The target was a RelE/ParE family toxin from a type II toxin-antitoxin system of Cytophagales. Its site was a mostly helical surface, with hydrophobic side chains lying among charged ones. The binder was an antibody Fv.

Target sequence: MDSGTEIIWRDEAKEDFRDALQYLSRSSLRYTEQWVDELNRKLTLLATFPEMGRIVPEKNTSFFREILVGKYRVLYIYLQKTITIVAIRHSASDVDRIQ

Starting Fv: VH: EVQLVESGAEVKKPGSSVKVSCKASGDNAKLLTISWVRQAPGQGLEWMGGITAILEYTNYAQKFQGRVTITADESTSTAYMELSSLRSEDTAVYYCARNRPTNSPIVFSFGDLLVWGQGTTVTVSS VL: QSALTQPASVSGSLGQSVTISCTGSSSDMGDFNSVSWYQQHPGKAPNLMIYDNKRPSGVSNRFSGSKSGNTASLTISGLQAEDEADYYCSSSAYLKPVVFGGGTKLTVL

Here is the predicted structure of the unmutated complex.
Amino acid sequence: MDSGTEIIWRDEAKEDFRDALQYLSRSSLRYTEQWVDELNRKLTLLATFPEMGRIVPEKNTSFFREILVGKYRVLYIYLQKTITIVAIRHSASDVDRIQ
Amino acid sequence: EVQLVESGAEVKKPGSSVKVSCKASGDNAKLLTISWVRQAPGQGLEWMGGITAILEYTNYAQKFQGRVTITADESTSTAYMELSSLRSEDTAVYYCARNRPTNSPIVFSFGDLLVWGQGTTVTVSS
Amino acid sequence: QSALTQPASVSGSLGQSVTISCTGSSSDMGDFNSVSWYQQHPGKAPNLMIYDNKRPSGVSNRFSGSKSGNTASLTISGLQAEDEADYYCSSSAYLKPVVFGGGTKLTVL
Repeated sequence: MDSGTEIIWRDEAKEDFRDALQYLSRSSLRYTEQWVDELNRKLTLLATFPEMGRIVPEKNTSFFREILVGKYRVLYIYLQKTITIVAIRHSASDVDRIQ
Repeated sequence: EVQLVESGAEVKKPGSSVKVSCKASGDNAKLLTISWVRQAPGQGLEWMGGITAILEYTNYAQKFQGRVTITADESTSTAYMELSSLRSEDTAVYYCARNRPTNSPIVFSFGDLLVWGQGTTVTVSS
Repeated sequence: QSALTQPASVSGSLGQSVTISCTGSSSDMGDFNSVSWYQQHPGKAPNLMIYDNKRPSGVSNRFSGSKSGNTASLTISGLQAEDEADYYCSSSAYLKPVVFGGGTKLTVL
């Protein structure tokens, strides 16, 4: 279904994604597939609801947002009917579950 | 329905390179995931590698690692395969193929190749 | 050499059934590998006939696929003259390279 909102990826985010895939797939190809399935589901929702991600508190600008996919933060901006995936970061808060 | 149209036949000298293109056209003309499969005369099918176009994620068969480069241009719905340091045993028909259609934005299935190009004959001779 | 082993040839008479086998290592044919089957007529591109145990739209229900242990099987029932072709199995796993079998020439007698 065409939502009218385009999703594009910066080169840095593509590299982050490839790195995440390589990291996850060393442990479990099954989990990696599930992780990509969840990312696909959230990207579909994001195209319909571009502002669903929370504003990123580390950035002092109002248009940087994130969604969570497993232990990863998917950072994006939404401008002019275009969603740009800018980075994928392993969440620092995921280290806290070791406590 | 999608169709894959490949570039024309090539005659090459040993040591040179060849770059074959594969353009998706028709309804649902997105690349998604493109594989390259070759077949030497009288021989079987041999998977060379593939690309998940939106993320430029490539996967190569170990035999071709270092000699093959697969790229994609989403704006033209065209994938490319370049094979370098050609030898006579690289004489083959080179096919591009796409997986079954899916609604997922990101596709990593390289194995259920539904749509095939017509094949590009590459002849390597002196 | 092919990672997947197929018989070089099989034959059957019109109306009968034939089965083509495809065997590999557990890493190529285990529980996490998907198997596909392709038909190829001379001078033409391969045609996907089976992915796992399913048929693409337009493929006759005379074609069926199964996998047990490290062996996949393609069964063609009610053989017809146009079934005479080369048949290839392939295996794939998520994010892994695809491998093909060596091919089987089916002759319809």

All structures and binding effects here were predicted by computation and are not experimental findings. Numbering runs sequentially along each chain. Binder residues are marked heavy or light, and all others belong to the target.

The first design combined heavy I54T + heavy S104G + light L95F, replacing residues that lay against target W9, N40 and L21, respectively. What these mutations did was greatly reduce predicted binding. No reliable pose emerged, and the loss could not be assigned to any one of them. The starting Fv remained the parent.

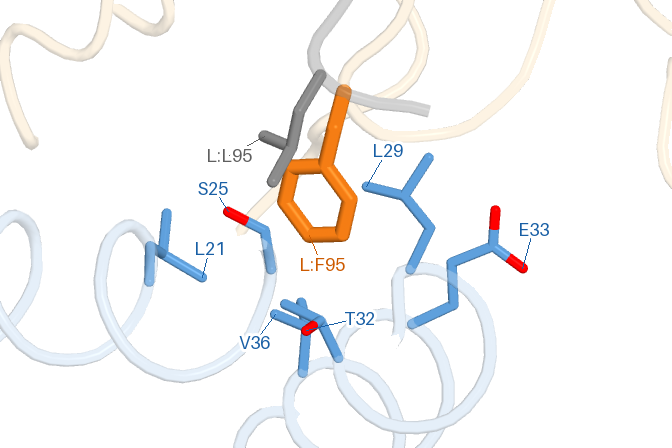
Light L95F, with the old side chain gray, the new one orange and target residues including L21, L29 and T32 blue. Only one of the repeated predictions is pictured each time, with dashes for its possible hydrogen bonds; the discussion ignores those that don't recur across predictions.

Heavy P105Q replaced a CDR-H3 proline that rested on target N40. Carrying it, the Fv was predicted to bind much like the parent, which was retained. The glutamine reached I7 and made a hydrogen bond to W9 and a backbone hydrogen bond with N40. The cost of stripping water from these polar groups may have cancelled their benefit.

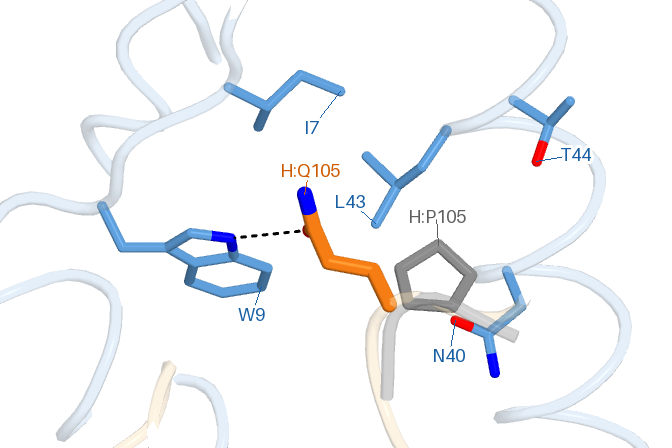
Heavy P105Q beside target I7, W9 and N40.

Heavy Y57E removed a CDR-H2 ring that covered target R18 and L21. Given this mutation, the Fv was expected to bind far worse, and it could not be placed with confidence. Although glutamate can pair with arginine, it presumably made a poor substitute for a broad ring against leucine.

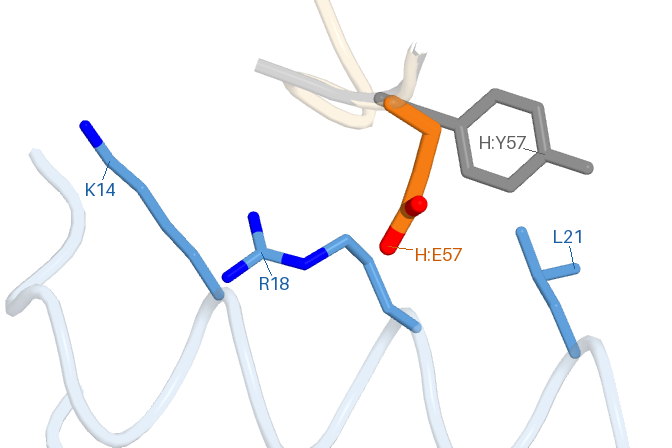
Heavy Y57E laid onto the parent's pose, near target K14, R18 and L21.

Heavy L55V shortened a CDR-H2 residue that touched target W9 and F17 and shared a backbone hydrogen bond with R18. Its effect was a large boost in predicted binding, and this design became the parent. Valine kept the same partners, so the contacts did not explain the gain. Its compact, less flexible side chain may have fitted the aromatic pair more easily.

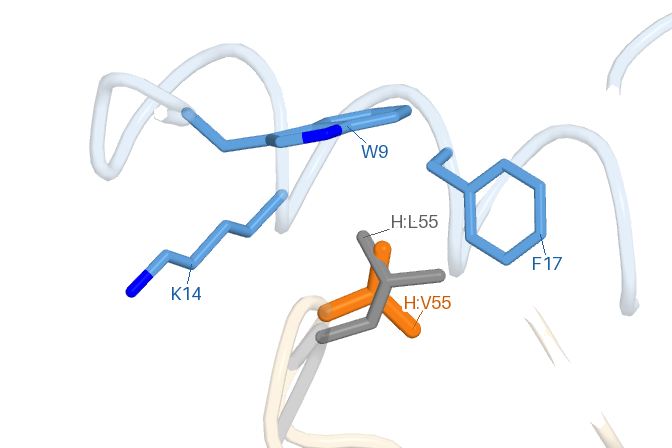
Heavy L55V with target W9, K14 and F17.

In heavy V55L + heavy I106Q + light Y94D, the leucine returned, while polar residues displaced an isoleucine on target W9, F17 and L39 and a tyrosine on T32 and E33. Carrying all three, the Fv was modelled as a far weaker binder, with no dependable pose. Since the leucine had allowed a pose before, one or both polar substitutions probably added to the damage.

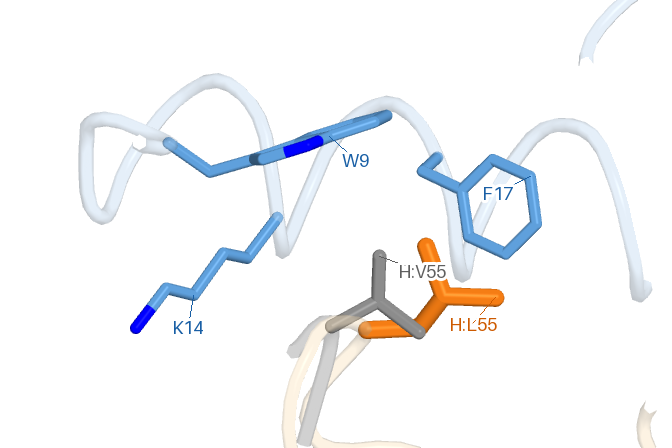
Heavy V55L laid onto the parent's pose, beside target W9, K14 and F17.

Heavy S104L + heavy D112Q + light F32G changed a serine on target N40, an aspartate with no lasting contact and a phenylalanine that grazed R30. Given these, the Fv was expected to bind about as before, and the parent stood. The leucine still met N40 and the glycine lost touch with the target, while new contacts elsewhere brought no net benefit.

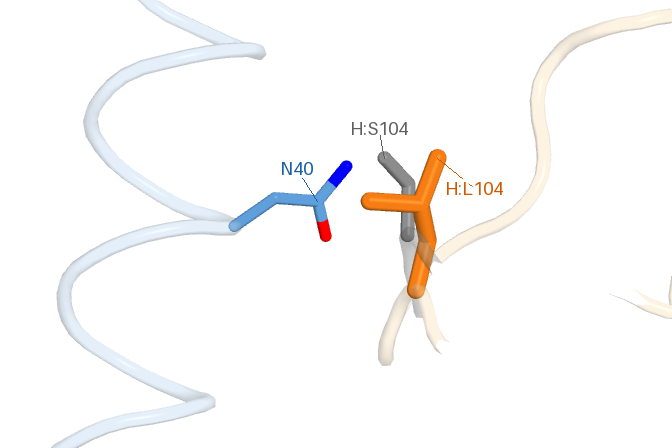
Heavy S104L next to target N40.

Light Y94F took the hydroxyl from a CDR-L3 ring lying on target T32 and E33. What it did was improve predicted binding, and it was carried forward. The ring now also reached V36, and heavy I106 met L43, suggesting that fuller hydrophobic packing was responsible.

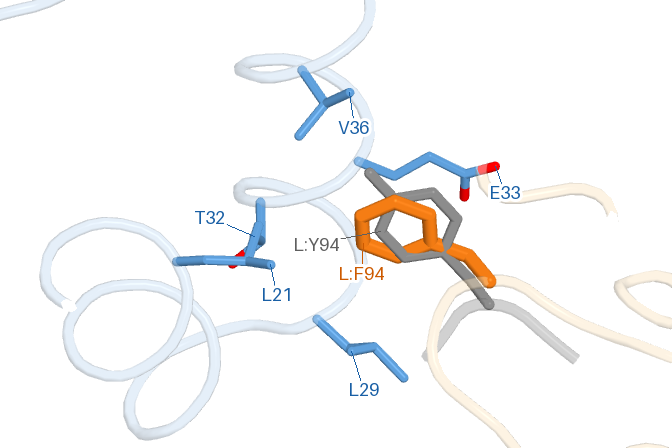
Light Y94F among target L29, T32, E33 and V36.

Next came heavy I54V + heavy S104K + heavy F108L. The isoleucine had leaned on target W9, the serine on N40, and the phenylalanine on F17, L21 and V36. Carrying this set, the Fv was predicted to be a stronger binder and became the parent. The leucine held the same hydrophobic patch, whereas the valine only brushed W9 and K14, and the lysine D37 and N40. Smaller hydrophobic groups may have eased the fit, but no single mutation could be credited.

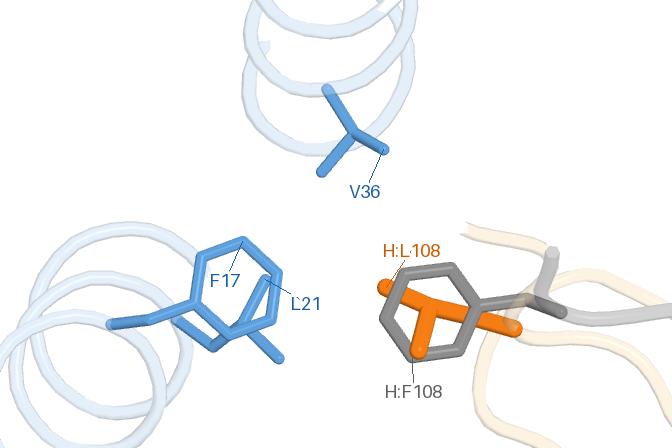
Heavy F108L against target F17, L21 and V36.

Heavy E56D shortened a CDR-H2 acid that formed a salt bridge with target K14 but sat near the like charge of D11. With it, the Fv was expected to bind no differently, and the glutamate stayed. Aspartate only skimmed K14 and R18, so lost attraction and relieved repulsion may have balanced.

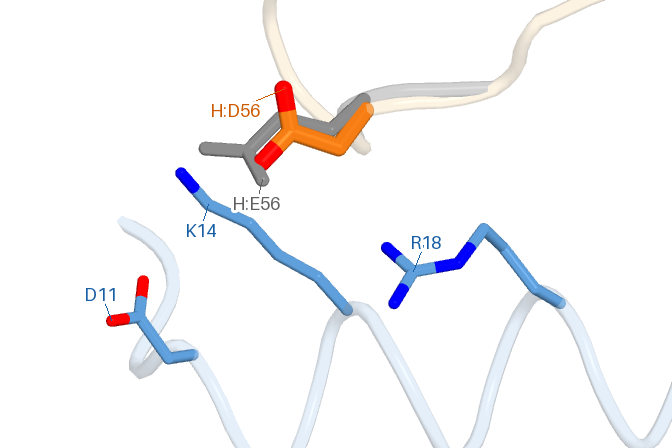
Heavy E56D near target D11, K14 and R18.

Light F32D put an acid in place of the CDR-L1 ring resting on target R30. This left predicted binding essentially as it was, and the mutation was not kept. Aspartate formed a salt bridge with R30, apparently an even trade for the ring's packing.

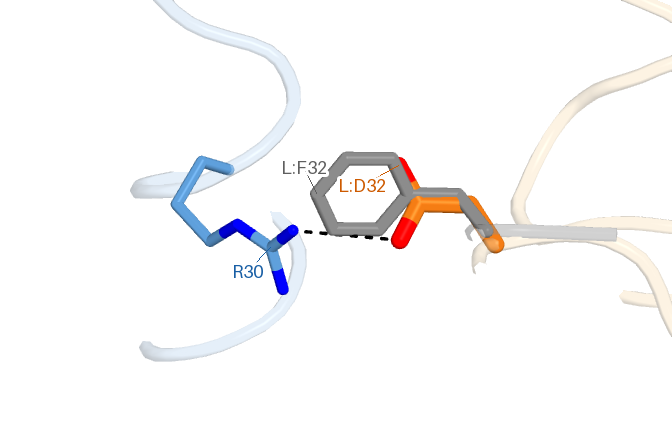
Light F32D beside target R30.

Heavy K104L exchanged a lysine that lay loosely by target D37 and N40. Carrying leucine, the Fv was computed to be about level with the parent, which kept its lysine. Leucine settled against N40, but that contact seemed to count for little.

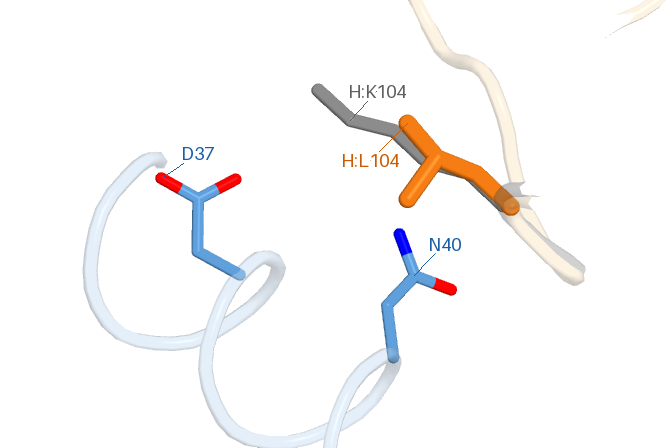
Heavy K104L with target D37 and N40.

Light F94R placed a charge where the ring now spanned target L29, T32, E33 and V36. Given arginine, the Fv was expected to bind about equally well, leaving the parent unchanged. Arginine packed only against E33 but formed salt bridges with E33 and D37, plausibly making up for the lost hydrophobic contact.

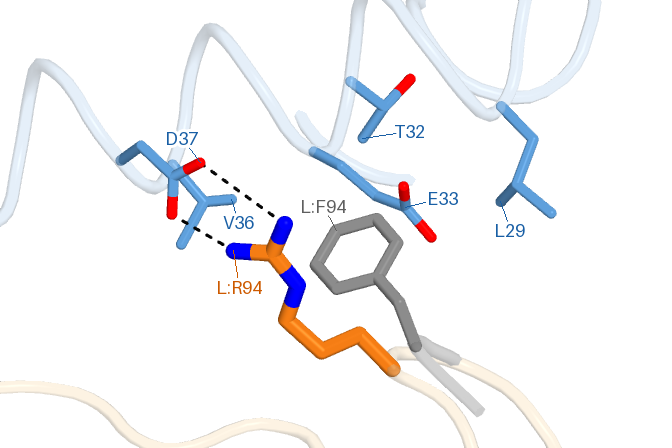
Light F94R alongside target E33, V36 and D37.

Light F94Y restored the hydroxyl to that same ring. It made little difference to predicted binding, and phenylalanine stayed. Tyrosine here preserved all the ring's contacts, including target V36, which it had missed in the earlier comparison. The advantage of phenylalanine therefore seemed to depend on the surrounding residues.

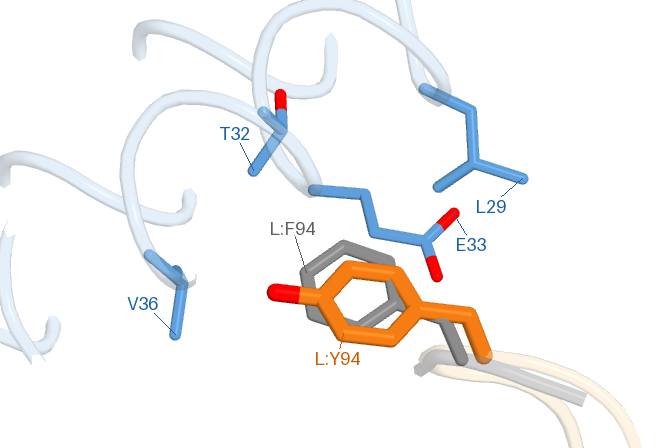
Light F94Y over target L29, T32, E33 and V36.

Heavy K104N + heavy I106W + light F32Y altered the lysine near target D37 and N40, the isoleucine on W9, F17 and L39, and the ring on R30. Carrying these, the Fv was predicted to be a weaker binder and was set aside. Asparagine met N40 and tyrosine held R30. Tryptophan gained V36 but gave up W9 and the backbone hydrogen bond with N40, making its bulk a likely, though unisolated, cause.

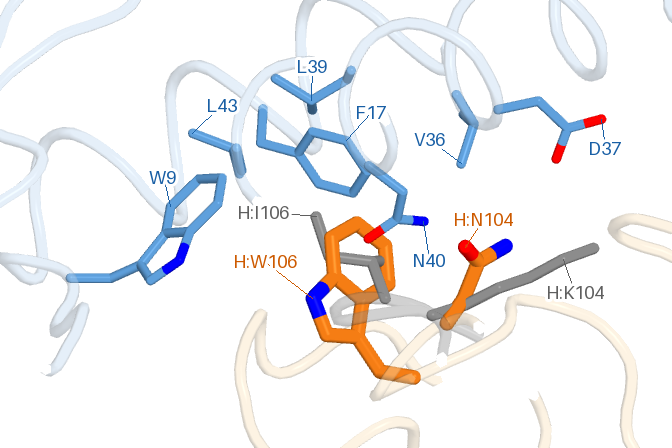
Heavy I106W and heavy K104N among target W9, F17, V36, L39 and N40.

Heavy V55Q + heavy E56Y + heavy I106L replaced two residues on target W9 and F17, along with the glutamate paired with K14. Given these mutations, the Fv was expected to bind far worse. Glutamine lost W9, and tyrosine forfeited the salt bridge and scarcely reached R18, while leucine kept the isoleucine's contacts and added L43. Because losing the salt bridge had been tolerated before, the polar glutamine was a reasonable suspect, although it was never tested alone.

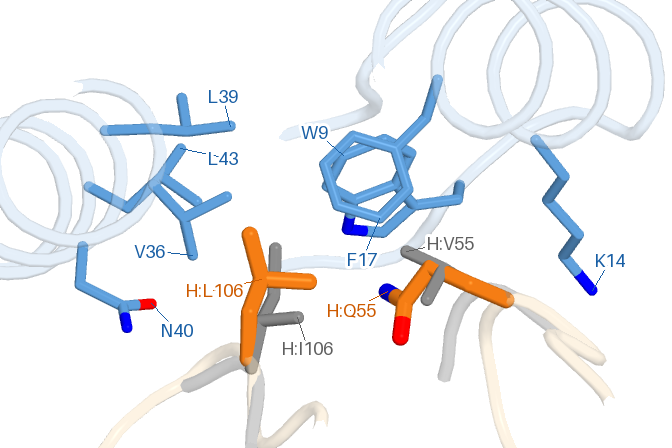
Heavy I106L and heavy V55Q with target W9, F17, L39 and L43.

The best design overall was the eighth, carrying heavy I54V + heavy L55V + heavy S104K + heavy F108L + light Y94F. It had a confidently modelled interface and was predicted to bind far better than the starting Fv.

Final Fv: VH: EVQLVESGAEVKKPGSSVKVSCKASGDNAKLLTISWVRQAPGQGLEWMGGITAVVEYTNYAQKFQGRVTITADESTSTAYMELSSLRSEDTAVYYCARNRPTNKPIVLSFGDLLVWGQGTTVTVSS VL: QSALTQPASVSGSLGQSVTISCTGSSSDMGDFNSVSWYQQHPGKAPNLMIYDNKRPSGVSNRFSGSKSGNTASLTISGLQAEDEADYYCSSSAFLKPVVFGGGTKLTVL

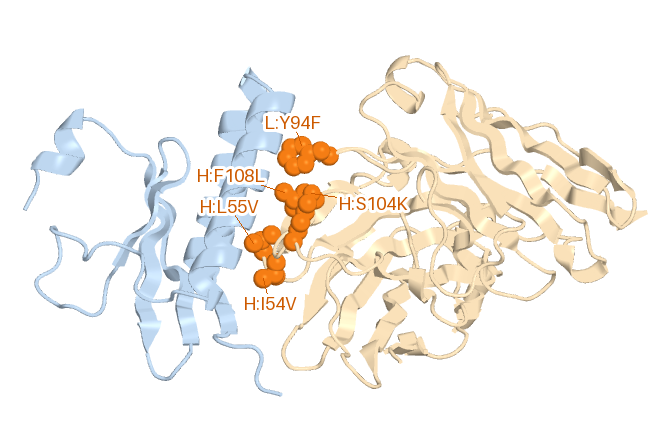
The whole final complex, with the target pale blue, the binder pale orange and side chains that differ from the start as orange spheres.

The predictions favored modest aliphatic side chains on the target's hydrophobic center: heavy V55 on W9 and F17, heavy I106 on W9, F17 and L39, and heavy L108 on F17, L21 and V36. Backbone hydrogen bonds with R18 and N40 accompanied this packing. Among these choices, only the valine's benefit was shown in isolation. Nearby, they favored keeping heavy Y57 against L21, and a ring at light 94 that reached V36, although an arginine there paired with E33 and D37 served about as well.

Heavy 56, 104 and 105 and light 32 each tolerated substitution, and added salt bridges or hydrogen bonds brought no clear predicted gain. The change most clearly to avoid was an acid at heavy 57. Combined mutations also cautioned, less directly, against polar residues at heavy 55 or 106, great bulk at heavy 106 and an acid at light 94.